# Side-chain swaps in an antibody Fv against SUMO

Target, small ubiquitin-related modifier (SUMO): VSICLFQEGVKTENDHINLKVAGQDGSVVQFKIKRHTPLSKLMKAYCERQGLSIRQIRFRFDGQPINETDTPAQLEMEDEDTIDVFQQQTGAPGSFLC

Starting Fv: VH: QVQLQESGPGLVKPSETLSLTCTVSGGSINNPEDAWGWIRQPPGKGLEWIGSIYVSGRTNYNPSLKSRVTISVDTSKNQFSLKMNSMTAADTAVYYCARRSFSYSSGSSGDGDGAFYYWGQGTLVTVSS VL: QSALTQPPSVSGAPGQRVAISCTGSSANGRKIHYVHWYQQLPRTAPKLLIYGNSNRASGVPDRFSGSQSGTSASLVITGLQPEDEADYFCQSTDRRLRAQVFGTGTKVTVL

Here is the predicted structure of the unmutated complex.
Amino acid sequence: VSICLFQEGVKTENDHINLKVAGQDGSVVQFKIKRHTPLSKLMKAYCERQGLSIRQIRFRFDGQPINETDTPAQLEMEDEDTIDVFQQQTGAPGSFLC
Amino acid sequence: QVQLQESGPGLVKPSETLSLTCTVSGGSINNPEDAWGWIRQPPGKGLEWIGSIYVSGRTNYNPSLKSRVTISVDTSKNQFSLKMNSMTAADTAVYYCARRSFSYSSGSSGDGDGAFYYWGQGTLVTVSS
Amino acid sequence: QSALTQPPSVSGAPGQRVAISCTGSSANGRKIHYVHWYQQLPRTAPKLLIYGNSNRASGVPDRFSGSQSGTSASLVITGLQPEDEADYFCQSTDRRLRAQVFGTGTKVTVL
Repeated sequence: VSICLFQEGVKTENDHINLKVAGQDGSVVQFKIKRHTPLSKLMKAYCERQGLSIRQIRFRFDGQPINETDTPAQLEMEDEDTIDVFQQQTGAPGSFLC
Repeated sequence: QVQLQESGPGLVKPSETLSLTCTVSGGSINNPEDAWGWIRQPPGKGLEWIGSIYVSGRTNYNPSLKSRVTISVDTSKNQFSLKMNSMTAADTAVYYCARRSFSYSSGSSGDGDGAFYYWGQGTLVTVSS
Repeated sequence: QSALTQPPSVSGAPGQRVAISCTGSSANGRKIHYVHWYQQLPRTAPKLLIYGNSNRASGVPDRFSGSQSGTSASLVITGLQPEDEADYFCQSTDRRLRAQVFGTGTKVTVL
């Protein structure tokens, strides 16, 4: 199952990538995203699909937290890369809600 | 200091199941972002990652071994375990347990950006009749 | 699927510089990210030397350094000493498969 985070039109170049998000339950959700789109869009879409609050989970790419304004291009993400999701402790300071 | 120790039989008959346990001391299996892994090394050869488990129970396995490997965690005993079915002579190796940690987790301790910082001493498992 | 290729061996005289490459074998030329390096002395467990491409683990001498560019990473040992004779392995994550991959290993011989 793949979720497209942009409106598809006539494709004229390879400016999007497929990213996987691996959940704590072993599930994988795939997204298509343009390389310069903030990953916050992917994170919000994931939370909506899974019925989760971002306060409940953390997103990591290559072990590093993903910031709201990070883009696939800025993090040098490649096609079929995987983002990992981990359980956040309830009530942790500084959590961002979806 | 975190210490890891492998335990289990050193000899396994062909076609049988290997069962190993890694006991963790000096720290706890509690950080959801740490991965607890099994790595093996056939004599005179390189390192091969078998798989890892998180405290949540989520696992990742080497695709070439996935069909016969199960890794589990028991937080009450502070242990994680490896089962590997259908052992053959090719599976003779030193088996290591190790912890994979990220720089973000739990302050400065266990820093490593996804490296295996803590290793057990290894246990030789021989597959022979 | 992913493989990390290292030279089987390198050698140098004491005091010299040796470099060990770690190259991803993907036909796509995928970049290698967050490469880690381990030293393994005979009959011992691997010991972390370098993590996250270039950060030295605690207690590792300054003569060990790491770098990464594109599909390749490098471990450099300067001022080579007899105790550096060991096997060295790189390791990285295959981000498509969420699998850990170790390099093929390099034996460093001090002449």

The site covered a strand face bearing R60, D84 and F86, the F61–P65 loop and an acidic stretch from E76 to D81. Binder residues carry H: or L: for the heavy or light chain, target residues have no prefix, and numbering is sequential along each chain. Every structure and binding outcome here was predicted, with no affinity measurements behind it.

## 1. H:E33->I

With H:E33->I, computed binding went down sharply. In CDR-H1, the glutamate had formed a salt bridge with R60 and rested against F86. Isoleucine cannot pair with arginine, a plausible cause, though the variant could not be placed reliably.

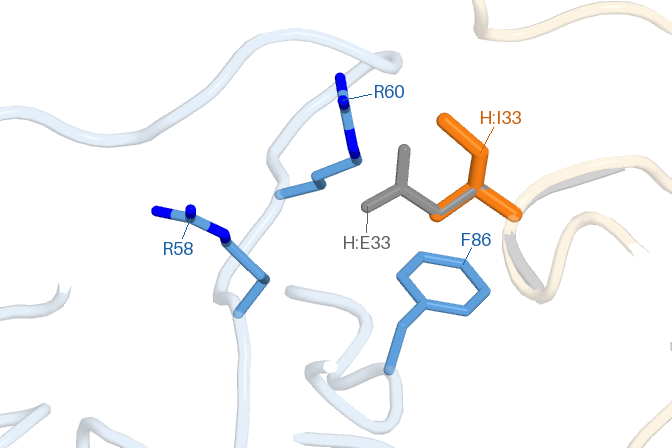
H:E33->I overlaid on the earlier pose near target R58, R60 and F86, with the old side chain gray, the new one orange and target residues blue. Dashes in these pictures mark polar contacts in a single prediction; some don't hold up in repeat predictions, and the text doesn't count them.

## 2. H:Y54->L

H:Y54->L came out far behind in the prediction. The CDR-H2 tyrosine had lain against F86, and leucine's pose was uncertain. A flat aromatic ring may cover that phenylalanine better than a smaller, branched chain.

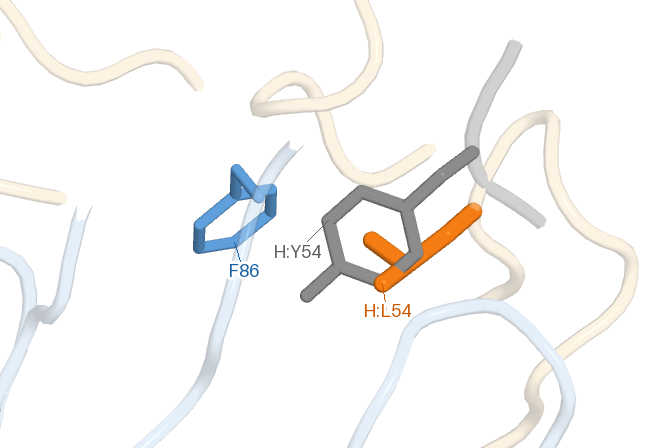
H:Y54->L beside target F86.

## 3. H:E33->D + L:K31->P

H:E33->D + L:K31->P made a much poorer predicted binder, with no trustworthy pose. Aspartate shortened the acid facing R60. In CDR-L1, proline removed a salt bridge to E76 and constrained a backbone that had hydrogen-bonded to E78. Either could have been responsible.

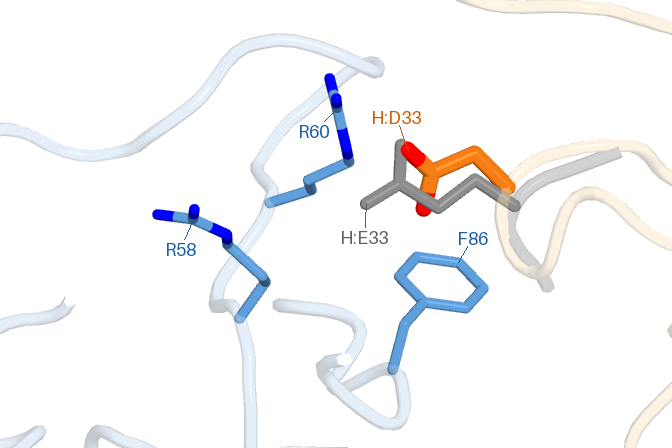
H:E33->D overlaid on the earlier pose near target R58, R60 and F86.

## 4. H:E33->K

H:E33->K underperformed badly in silico. Its binding geometry was unresolved, but replacing R60's acidic partner with a positive charge probably turned attraction into repulsion.

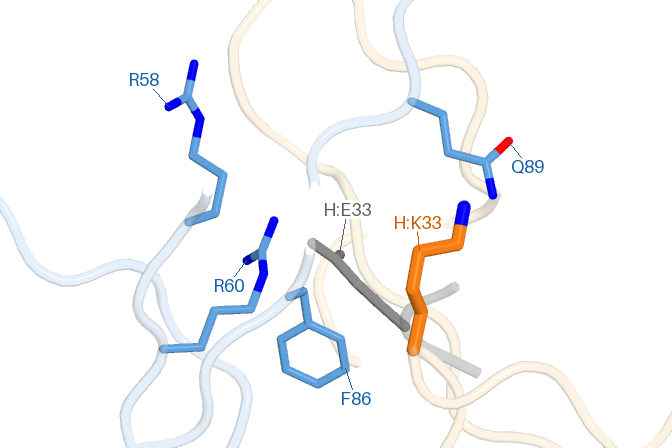
H:E33->K with target R58, R60, F86 and Q89.

## 5. H:Y104->R + L:R95->H

The modelled interaction got weaker with H:Y104->R + L:R95->H. The CDR-H3 tyrosine had leaned on P65, while the CDR-L3 arginine had touched F61 and paired with D62, E78 and D81. Histidine is shorter and mostly neutral, but without a dependable pose neither swap could be singled out.

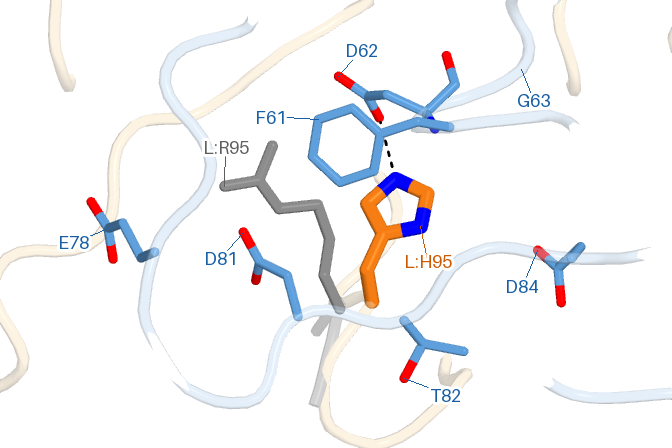
L:R95->H among target F61, D62, E78, D81 and T82.

## 6. H:S56->F + H:R58->P

H:S56->F + H:R58->P came out ahead in the prediction and became the working design. The serine had hydrogen-bonded to Q24; H:F56 did so through its backbone, made a backbone-to-backbone hydrogen bond with Q87 and contacted Q89. H:P58 gave up a salt bridge with D84 to sit against D84 and F86.

Elsewhere, H:R100 and L:T93 engaged D62, while L:R95 lost its pairing with D81. A closer fit of CDR-H2 along the strand may have outweighed the lost charge pairs, with the credit shared between the swaps.

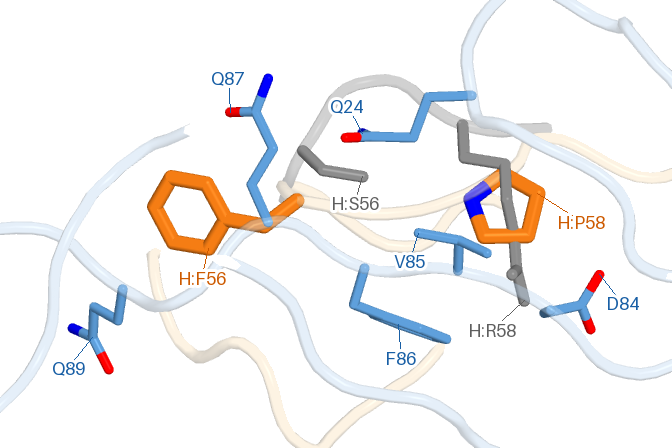
H:S56->F + H:R58->P near target Q24, D84, F86, Q87 and Q89, with the old binder overlaid on the new pose.

## 7. L:R98->Q

Computed binding went up with L:R98->Q, which was kept. The CDR-L3 arginine had touched T82 and, in the working design, paired with D84. Glutamine stayed against T82 and hydrogen-bonded to its backbone, and the L:R96 backbone gained a bond to K20. The shorter amide may have seated this loop better, even though the H:E33 salt bridge to R60 and some CDR-H2 bonds to Q24 disappeared.

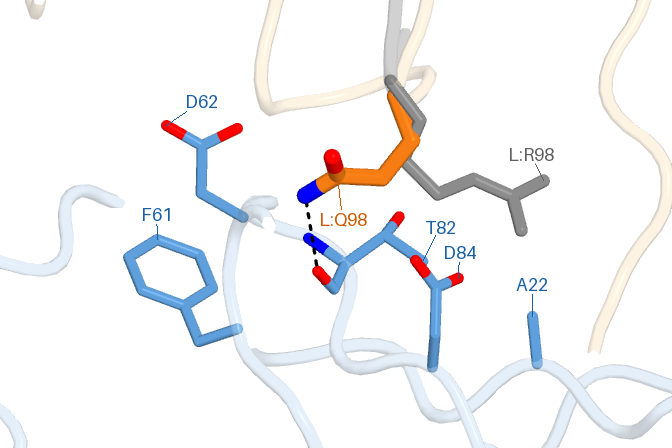
L:R98->Q near target D62, T82 and D84.

## 8. H:G57->Q + L:Q98->Y

H:G57->Q + L:Q98->Y fell far behind in the prediction and yielded no reliable pose. The CDR-H2 glycine had only grazed Q24, V85 and F86, perhaps with little room for a side chain. Tyrosine replaced the amide bonded to T82 with a bulky ring, so crowding was possible at either spot.

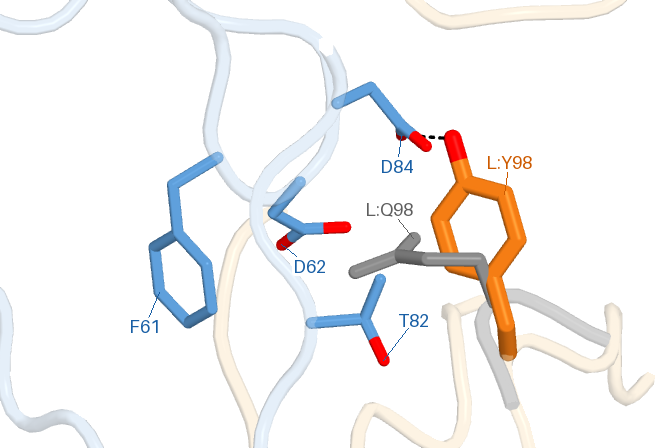
L:Q98->Y near target F61, D62, T82 and D84.

## 9. L:R95->S

The modelled interaction got much weaker with L:R95->S. Serine kept the F61 contact and the backbone bond with T82, and added a hydrogen bond to D81, but the D62 salt bridge was gone. A small neutral group apparently could not replace a long cation in these acidic surroundings.

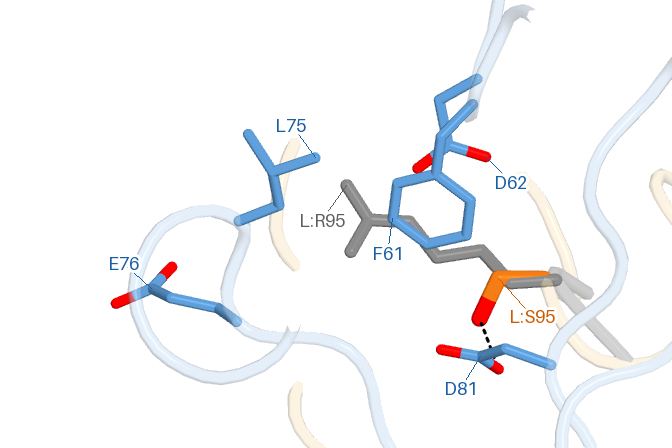
L:R95->S among target F61, D62, E76 and D81.

## 10. H:G57->K + H:F102->H

H:G57->K + H:F102->H underperformed by a wide margin in silico. Lysine added bulk and charge beside the strand, and histidine made the CDR-H3 ring against D62 and G63 smaller and more polar. The pose was doubtful and the cause unsettled.

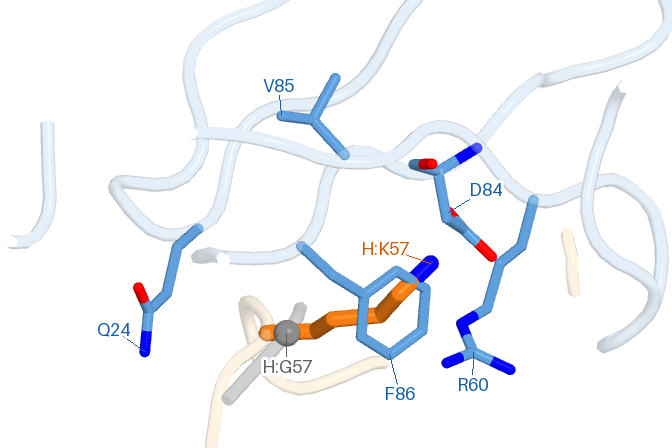
H:G57->K overlaid on the earlier pose near target Q24, R60, V85 and F86.

## 11. H:F102->R + L:R30->E

Computed binding dropped steeply with H:F102->R + L:R30->E, and no pose was convincing. The first swap removed the ring covering D62 and G63. The second reversed a CDR-L1 charge that had paired with E78 and D81, probably inviting repulsion, although its share was not isolated.

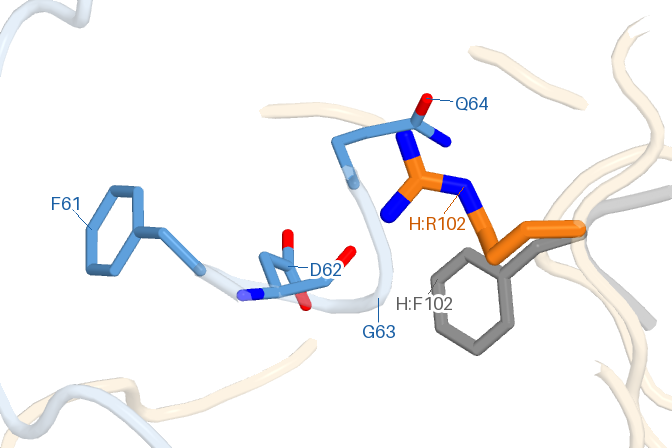
H:F102->R overlaid on the earlier pose near target F61, D62, G63 and Q64.

## 12. H:E33->D + L:Y34->N

H:E33->D + L:Y34->N gave a better predicted binder and was carried forward. The glutamate had by then only brushed R60, whereas aspartate formed a salt bridge with it. Position L:34 in CDR-L1 remained marginal to D62, and L:T93 settled against that residue.

The restored charge pair was a plausible source of the gain, but asparagine may have contributed. Aspartate's poor showing in step 3 might have reflected its proline partner or the earlier background.

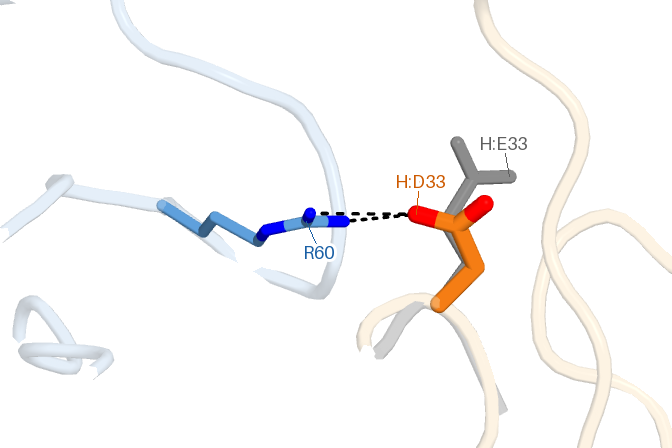
H:E33->D facing target R60.

## 13. L:L97->T + L:Q98->R

L:L97->T + L:Q98->R left computed binding about level, so the working design stood. Neither residue at L:97 held a steady target contact. Arginine regained the D84 salt bridge but lost the bond to the T82 backbone, and the L:R96 bond to K20 went too. These may have offset each other, though the tie tempered step 7's preference for glutamine.

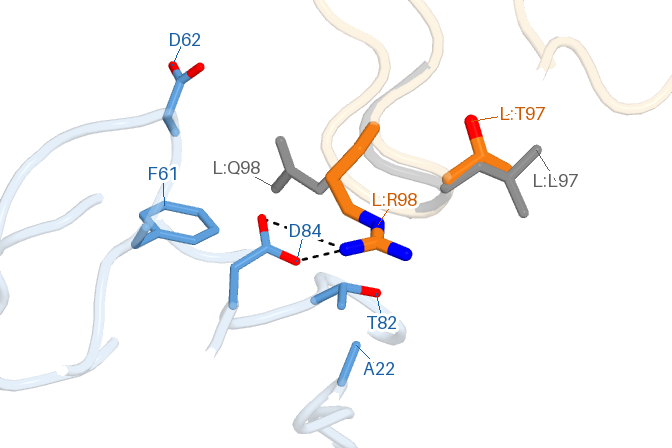
L:L97->T + L:Q98->R near target D62, T82 and D84.

## 14. L:R30->M + L:R96->S

A far poorer predicted binder resulted from L:R30->M + L:R96->S. Methionine made no lasting contact where arginine had paired with E78 and D81 and bonded to the D79 backbone. Serine preserved the L:96 contacts and added hydrogen bonds to K20 and the E80 backbone. That pointed toward L:R30 as the costlier loss, although the H:R100 salt bridge to D62 also vanished.

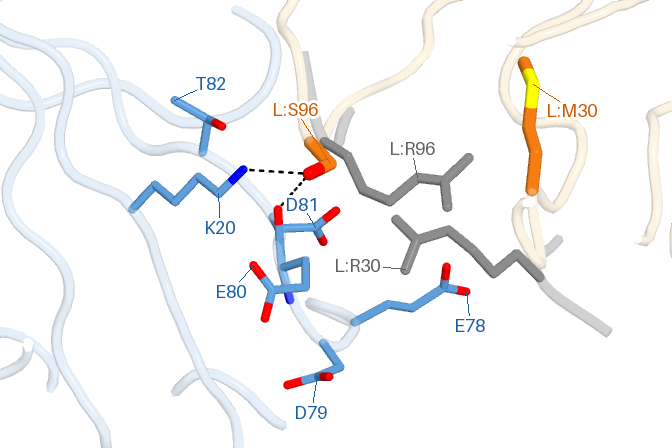
L:R30->M + L:R96->S near target K20 and the E78–T82 stretch.

## 15. H:R100->G + L:T93->S

With H:R100->G + L:T93->S, the modelled interaction weakened greatly. The CDR-H3 arginine had formed a salt bridge with D62, and the CDR-L3 threonine had nestled against it; neither replacement held contact. H:F102 shifted toward R60 and F86, and H:D113 came close to D62. That acid thus lost a countercharge and gained a like-charged neighbor, a likely penalty.

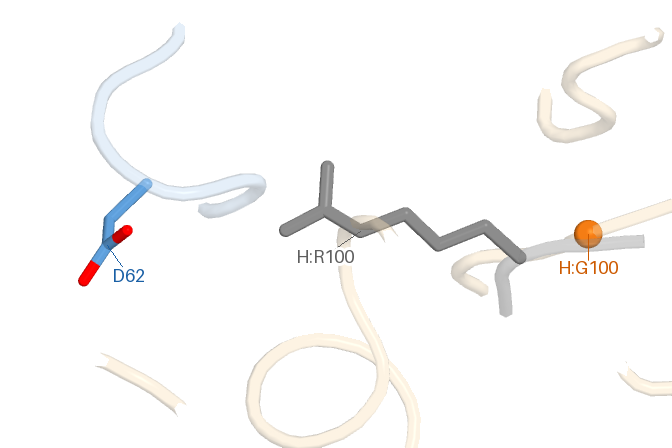
H:R100->G beside target D62.

## 16. H:F102->T + L:R95->Q

H:F102->T + L:R95->Q came out well behind in the prediction. Threonine lost the D62 contact but stayed against G63, with hydrogen bonds to G63 and Q64. Glutamine retained F61 and T82 and hydrogen-bonded to D62, where arginine had simply lain against it. The new bonds apparently could not make up for losing the ring, the positive charge or both.

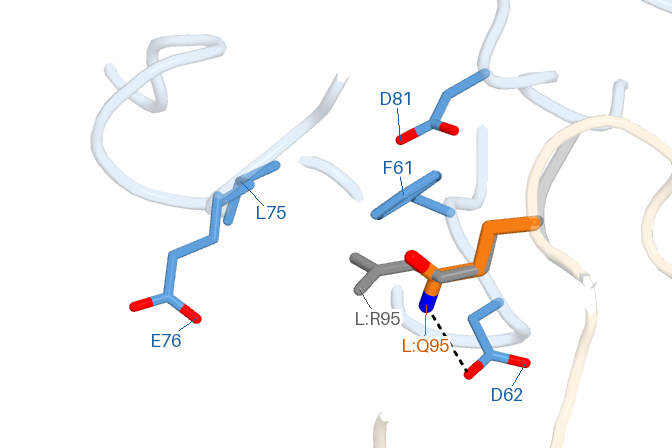
L:R95->Q among target F61, D62, E76 and D81.

## 17. H:F56->S + L:Q98->R

H:F56->S + L:Q98->R underperformed in silico. Serine only skimmed Q24, F86 and Q89, without the backbone bond to Q87, and H:P58 left D84. Arginine again traded the T82 backbone bond for a D84 salt bridge. Since a pair containing that arginine had tied in step 13, losing phenylalanine seemed the likelier cause.

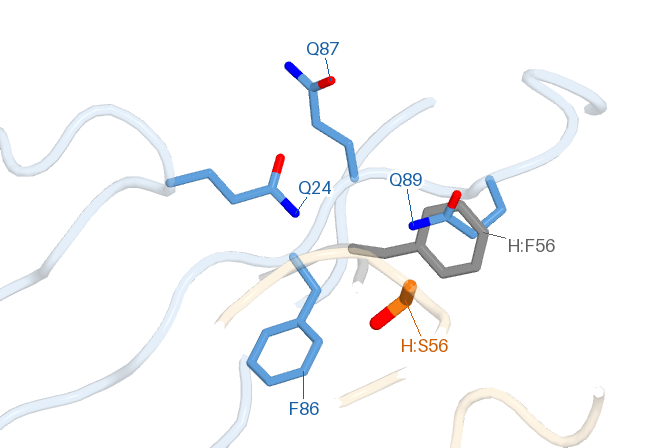
H:F56->S near target Q24, F86, Q87 and Q89.

## The best design and what this site favored

The design from step 12 was best overall and a far better predicted binder than the start, with a confidently modelled interface. It carried H:E33->D + H:S56->F + H:R58->P + L:Y34->N + L:R98->Q.

Final Fv: VH: QVQLQESGPGLVKPSETLSLTCTVSGGSINNPDDAWGWIRQPPGKGLEWIGSIYVFGPTNYNPSLKSRVTISVDTSKNQFSLKMNSMTAADTAVYYCARRSFSYSSGSSGDGDGAFYYWGQGTLVTVSS VL: QSALTQPPSVSGAPGQRVAISCTGSSANGRKIHNVHWYQQLPRTAPKLLIYGNSNRASGVPDRFSGSQSGTSASLVITGLQPEDEADYFCQSTDRRLQAQVFGTGTKVTVL

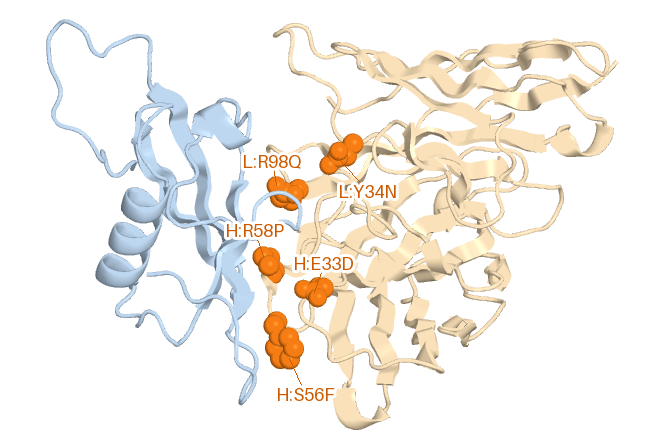
The final complex, with the target pale blue, the binder pale orange and side chains differing from the start as orange spheres.

On the strand face, the predictions favored an acid at H:33 opposite R60 and an aromatic ring at H:54 against F86. They also favored H:F56 together with H:P58, lying along D84 to Q89. Around D62 and the acidic stretch, they favored arginine at L:95, L:30 and H:100, with phenylalanine at H:102 covering D62 and G63. Only L:95 among those was tested alone. Glutamine at L:98, bonded to the T82 backbone, was a milder preference.

The predictions argued against a hydrophobic or positive residue at H:33 and against stripping positive charge from the acidic patches. On evidence from paired swaps, they also disfavored long side chains at H:57, tyrosine at L:98 and polar replacements at H:102. Extra hydrogen bonds did not rescue variants that gave up the arginines at L:30 or L:95, while the salt bridges to D84 appeared dispensable.